Designing a minibinder against a Bacteroidales YhcH/YjgK/YiaL family protein

How does a small helical protein grip a surface that is already comfortable in water? The target, a YhcH/YjgK/YiaL family protein from Bacteroidales, presents strands and loops where lysines and other polar residues mingle with scattered hydrophobic ones. A binder must make up for the water it displaces from those polar groups.

The target's sequence: MVVDKFENLEKYASLNPLFAEAIKFLKTTDLNAQELGKIKLQGDDLVVNFSQTNPKTKEEAKLETHNRFIDIQIPLSGVEVMGYTPREDLPEAEYNADKDISFYHGLAESYIPVKPEMFVIFFPQDAHAPGVTPDGVKKVIVKVLV

The starting minibinder, 79 residues long: NKEIEKLKKKIKELAEELYYMNPEAEKYIGGIAEKASKFKSEEEMEKYIDKRLFDYNEEEKEVMARLFIYAKKYYEALQ

The two are predicted to dock like this:
Amino acid sequence: MVVDKFENLEKYASLNPLFAEAIKFLKTTDLNAQELGKIKLQGDDLVVNFSQTNPKTKEEAKLETHNRFIDIQIPLSGVEVMGYTPREDLPEAEYNADKDISFYHGLAESYIPVKPEMFVIFFPQDAHAPGVTPDGVKKVIVKVLV
Amino acid sequence: NKEIEKLKKKIKELAEELYYMNPEAEKYIGGIAEKASKFKSEEEMEKYIDKRLFDYNEEEKEVMARLFIYAKKYYEALQ
């Protein structure tokens, strides 16, 4: 897992072949002006998702993992608290291959407040429980093929 | 108001149905009524769903479309 300031995002470009394109989009686009929904940057391998979430407590946020995609997550309209647990600390769970997702019971081991000037990268080994906010949050999520 | 309560109940049912089929749909619920109010026609709404929610299957898109229709009615009823 990576948690850092948005200005440092380029320091992580070497972690995946598609990160350079993802980072360029994130740095050159007026993210707050974007319409909700998905945009393909490179077929199904690199997809950007602009979303508006509901209010959610820690107890309501589910831990999830992805096998095929890396998440770059940036809250846009306020602080989003994100749960984190190393995947190896969790039991085996059923994998939904069509949606590239597994869900886990219980609270995360750590909760990280993420501000609009920050980003988080979640890899397949990183279980995460996003969306913890009192009022909902506008956010961008970049899905990057492993 | 009974009409507003019916609309809220229908929206909740459709949102739960859509979540069961596709948990990712939760990412769009938190602004759905206001978003729905901005479509000029059902055709514009359907084009949006096809273009911006392209990875939803036909059943999921149909439920999303119905959700937008009821959310728009609810938004208008509150005005």

Structures and outcomes here are computed rather than measured, with each change in binding reflecting how a structure prediction model rates that variant's interface.

The starting design has no reliable placement on the target. What happens if we change its glutamate 26 to histidine, in helix 2? The predicted effect is negative. An acid gives way to a mostly neutral ring, but neither version docks convincingly, so contacts cannot explain the loss.

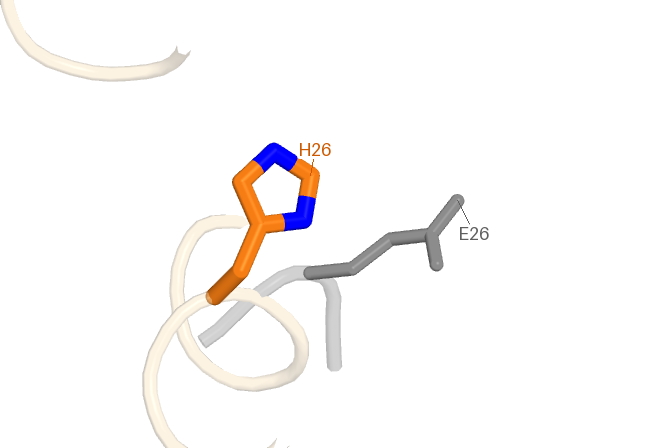
Glutamate 26 to histidine, with the old binder laid onto the new pose, the old side chain gray and the new orange; target residues, blue in close-ups, are too distant to appear here. Throughout, dashed lines are the polar contacts of just the one model drawn; the discussion ignores those that don't recur across predictions.

What about tyrosine 28 to glutamine, in the same helix? This is predicted to impair binding. An aromatic ring is exchanged for a flexible amide, and the binder's position remains too uncertain to interpret.

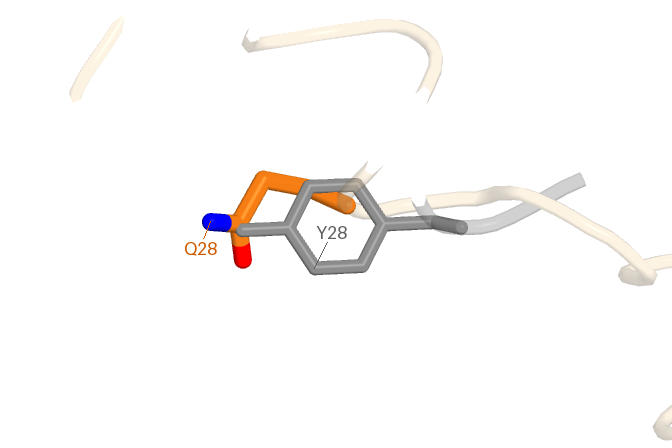
Tyrosine 28 to glutamine, with the old binder laid onto the new pose and no target residue near enough to draw.

How does glycine 30 to histidine fare? The variant is predicted to bind worse. Helix 2 acquires a side chain where it had none, again without a trustworthy pose to tell us why that matters.

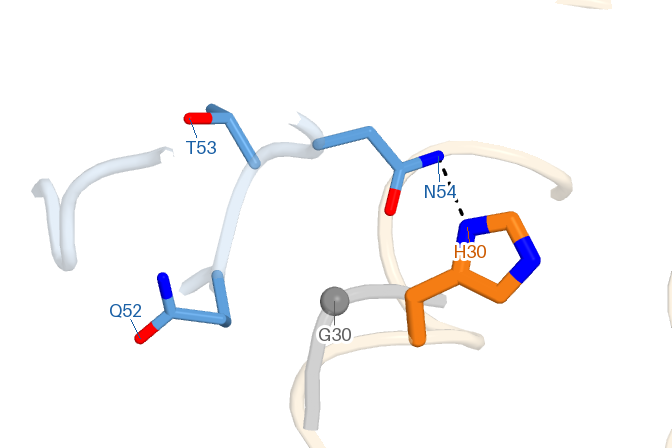
Glycine 30 to histidine, with target Gln52, Thr53 and Asn54.

What if we move to the loop before helix 2 and change asparagine 22 to tyrosine? The edit is predicted to be damaging. The larger, aromatic side chain leaves the docking unresolved, and the starting sequence remains the best design so far.

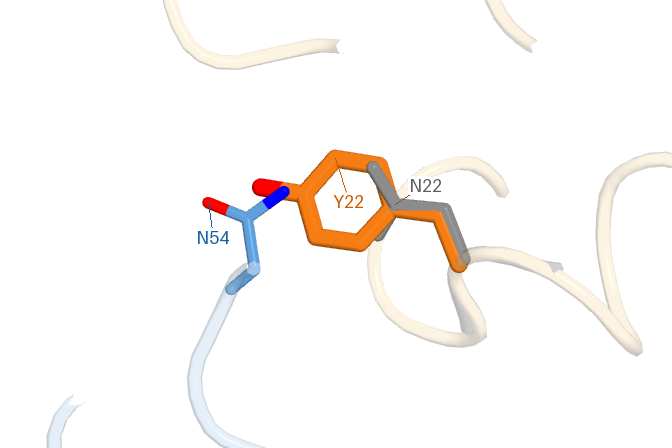
Asparagine 22 to tyrosine near target Asn54, with the old binder laid onto the new pose.

And asparagine 22 to aspartate? The predicted effect is positive, and we carry the edit forward. The binder now takes a definite position, with Asp22 against target Lys99. Aspartate is about the size of asparagine but negatively charged, so attraction to the lysine plausibly supplies something that neither the amide nor tyrosine can.

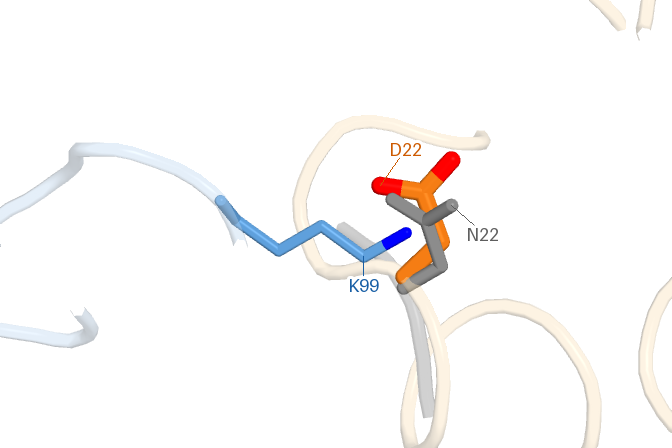
Asparagine 22 to aspartate, with target Lys99.

Does changing the binder's lysine 38 to arginine matter? It is predicted to be tolerated, without gain, so lysine stays. Neither side chain at this helix 2 position holds a lasting contact with the target. Binder Tyr19 loses its hydrogen bond to target Lys62, at no evident cost.

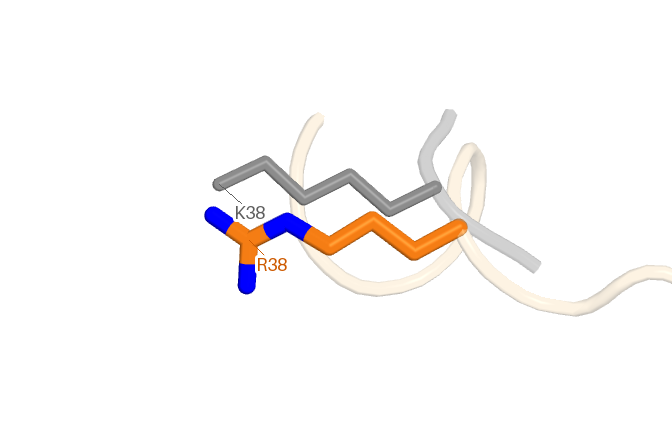
Binder lysine 38 to arginine, with no target residue close enough to show.

What comes of leucine 53 to phenylalanine, in the loop after helix 3? This step is predicted to improve binding greatly, and it joins the best design so far. Leucine has no consistent partner, whereas the ring rests on target Gly37. Glycine leaves its backbone exposed, which may suit a flat aromatic face.

The interface also shifts. Binder Gly31 gains a backbone hydrogen bond with target Gln52, while binder Glu26 and Tyr28 meet target Lys56 and Leu36, respectively. Binder Tyr48 leaves that leucine, and binder Lys27 moves away from target Ile141 and the like charge of Lys143. The benefit may come from this whole resettling.

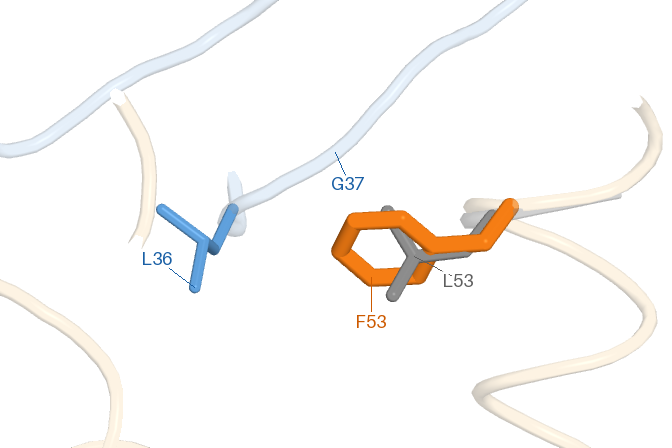
Leucine 53 to phenylalanine, with target Leu36 and Gly37.

How about glycine 31 to valine, in helix 2? The predicted effect is strongly negative. Valine touches target Leu36 and Gln52, but binder positions 30 and 31 both lose their backbone hydrogen bonds with Gln52, and binder Glu26 parts from target Lys56. A side chain here probably obstructs the helix's close approach. We keep glycine.

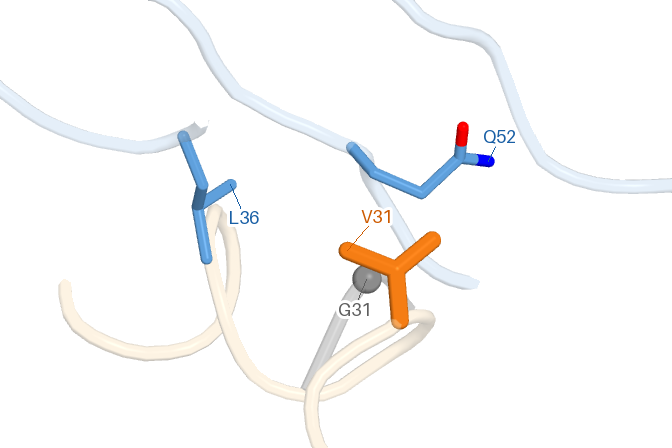
Glycine 31 to valine, with target Leu36 and Gln52.

A helical turn earlier, what does lysine 27 to leucine do? It is predicted to be advantageous, and we adopt it. Leucine preserves the contact with target Ser51 and the backbone bond with Gln52, and adds packing against target Ile141. A nonpolar side chain likely suits that isoleucine better than a charged one, outweighing binder Glu26's lost contact with target Lys56.

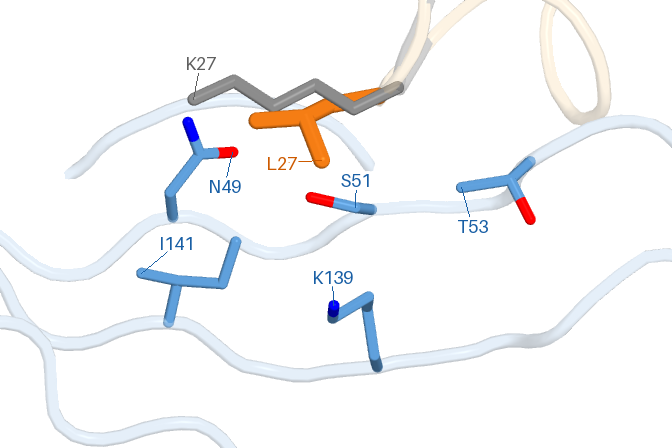
Lysine 27 to leucine, with target residues including Ser51, Thr53 and Ile141.

What should we expect from phenylalanine 54 to leucine, in the loop after helix 3? The variant is predicted to bind worse, so the ring stays. Phenylalanine lies across target Lys38, Ile39 and Lys40, while leucine reaches only Lys40. Lysines have long hydrocarbon stems, and the broader ring probably covers this stretch of strand more fully.

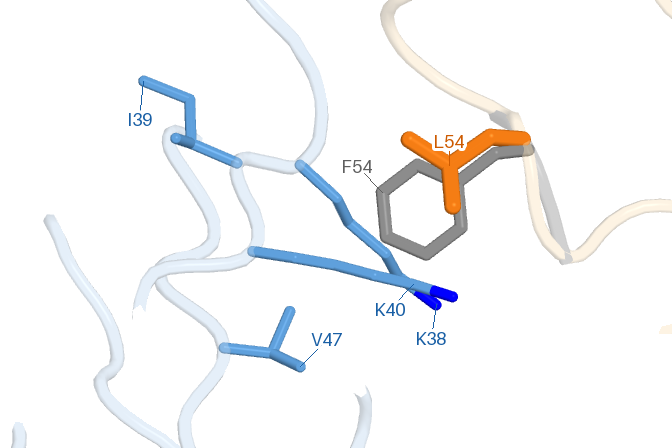
Phenylalanine 54 to leucine, with target Lys38, Ile39, Lys40 and Val47.

And leucine 27 to phenylalanine, back in helix 2? This edit is predicted to impair binding, and we retain leucine. The backbone bond with target Gln52 survives, but the ring contacts target Thr53 and Pro130 instead of Ser51 and Ile141. Being hydrophobic is apparently insufficient; the shape must also fit.

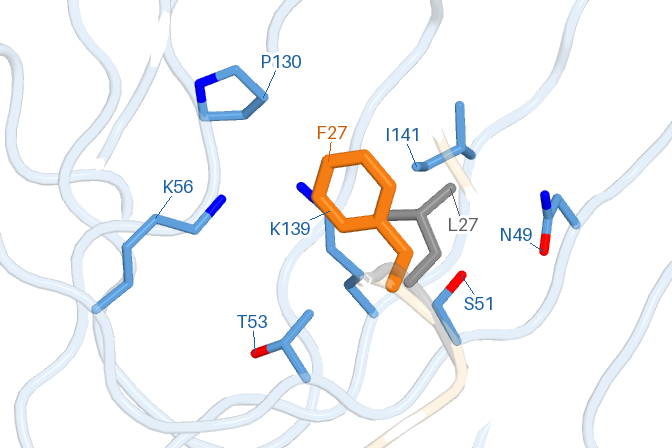
Leucine 27 to phenylalanine, with target residues including Ser51, Thr53, Pro130 and Ile141.

How does the design respond to glycine 31 to tyrosine? It is predicted to bind far worse. Like valine, tyrosine presses against target Leu36 and Gln52 while giving up the backbone bond. Binder Arg52 gains contact with target Gly37, but that seems poor compensation for crowding at the helix.

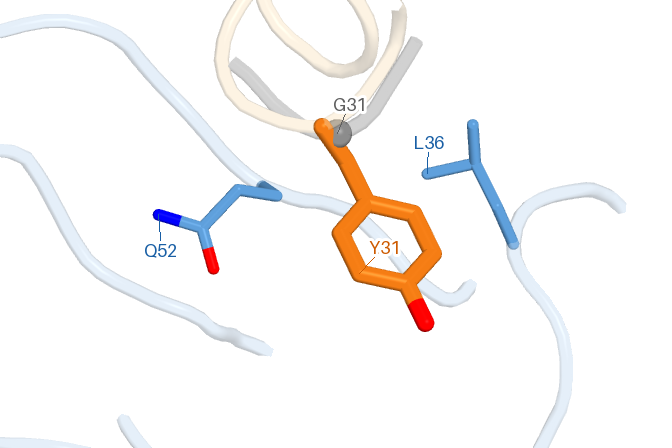
Glycine 31 to tyrosine, with target Leu36 and Gln52.

What if we remove just a hydroxyl, changing tyrosine 28 to phenylalanine? The predicted effect is neutral, and tyrosine stays. The hydrogen bond to target Asn49 disappears, but the ring still touches Leu36 and Asn49 and adds target Gly37, Lys38 and Ser51. Elsewhere, target Glu35 gains contact with binder Lys35 and a salt bridge with binder Arg52, while binder Leu27 leaves Ser51 and binder Gly31 loses its bond to target Gln52. Gains and losses appear to cancel.

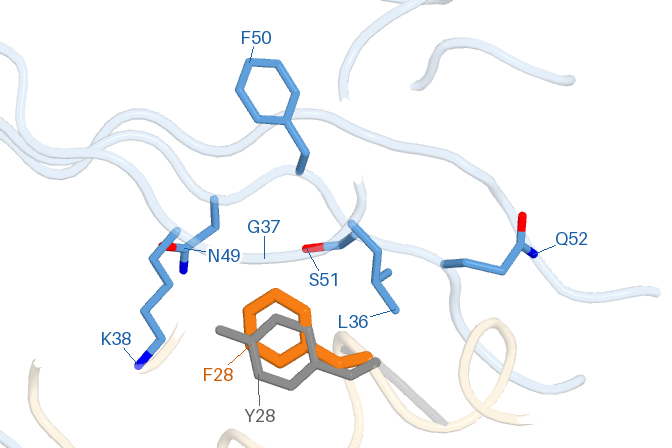
Tyrosine 28 to phenylalanine, with target residues including Leu36, Gly37, Lys38, Asn49 and Ser51.

Where does glycine 31 to leucine take us? It is predicted to be severely damaging. Leucine touches target Leu36 and keeps the backbone bond with Gln52, so losing that bond cannot be the whole explanation at this position. Here binder Leu27 loses its hold on target Ser51 and Gln52, and binder Tyr28 leaves Leu36. New contacts from binder Tyr28, Ile29 and Arg52 to target Lys38, Asn54 and Glu35, respectively, suggest a helix pushed into a poorer seat.

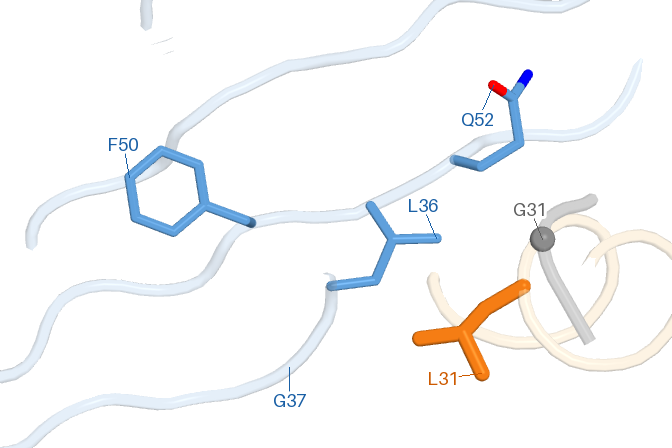
Glycine 31 to leucine, with target Leu36, Gly37, Phe50 and Gln52.

What about a charged residue, with glycine 31 to glutamate? The predicted effect is strongly negative, and glycine remains. Where glycine bonds to the backbone of target Gln52, glutamate leaves the binder without a dependable placement. There are no contacts to interpret, though the result fits a shortage of room.

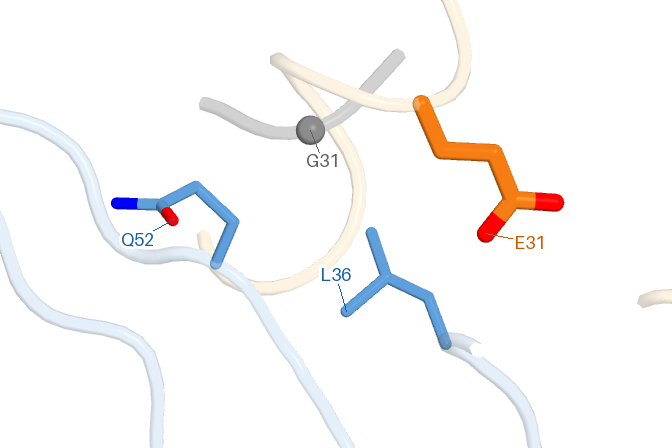
Glycine 31 to glutamate, with target Leu36 and Gln52.

What follows from reversing a charge in helix 1, with lysine 6 to glutamate? The variant is predicted to bind about as well, and we leave the edit behind. Neither residue steadily engages the target, which probably explains the indifference.

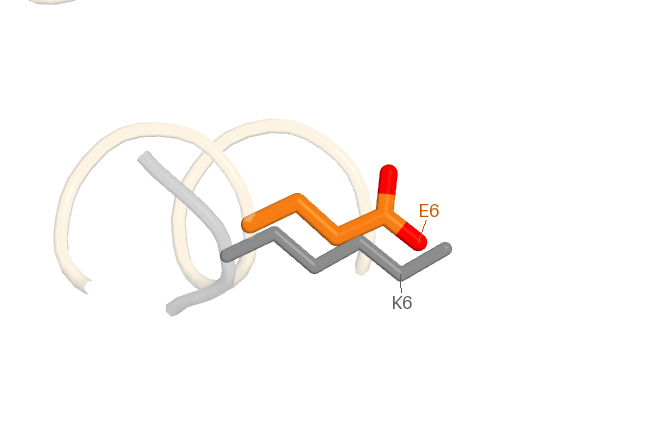
Lysine 6 to glutamate, with no target residue near enough to draw.

The overall best design combines asparagine 22 to aspartate, leucine 53 to phenylalanine and lysine 27 to leucine. It has a confidently modelled interface and is predicted to bind far better than the start.

Its sequence: NKEIEKLKKKIKELAEELYYMDPEAELYIGGIAEKASKFKSEEEMEKYIDKRFFDYNEEEKEVMARLFIYAKKYYEALQ

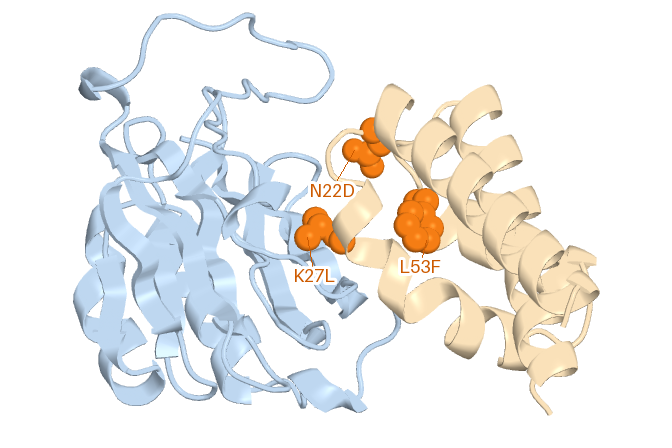
The final complex, with the target pale blue, the binder pale orange and side chains that differ from the start as orange spheres.

So what does this target want? The predictions favor a helix lying close enough for binder Leu27, Gly30 and Gly31 to form backbone hydrogen bonds with target Gln52. They favor glycine at 31 and a medium-sized aliphatic side chain at 27, against target Ile141. At binder position 28, either tyrosine or phenylalanine serves beside target Leu36 and Asn49. Aromatic rings are preferred at binder positions 53 and 54, covering target Gly37 through Lys40, as is a small acid at 22, plausibly because of target Lys99.

Around this center, binder Glu24, Glu26, Asp55 and Glu60 form modelled salt bridges with target Lys143, Lys56, Lys38 and Lys99, respectively, although no step isolates their worth in this pose. The predictions argue against swapping in a bulky ring at binder position 22 or 27, trading the ring at 54 for leucine and, above all, adding a side chain at 31.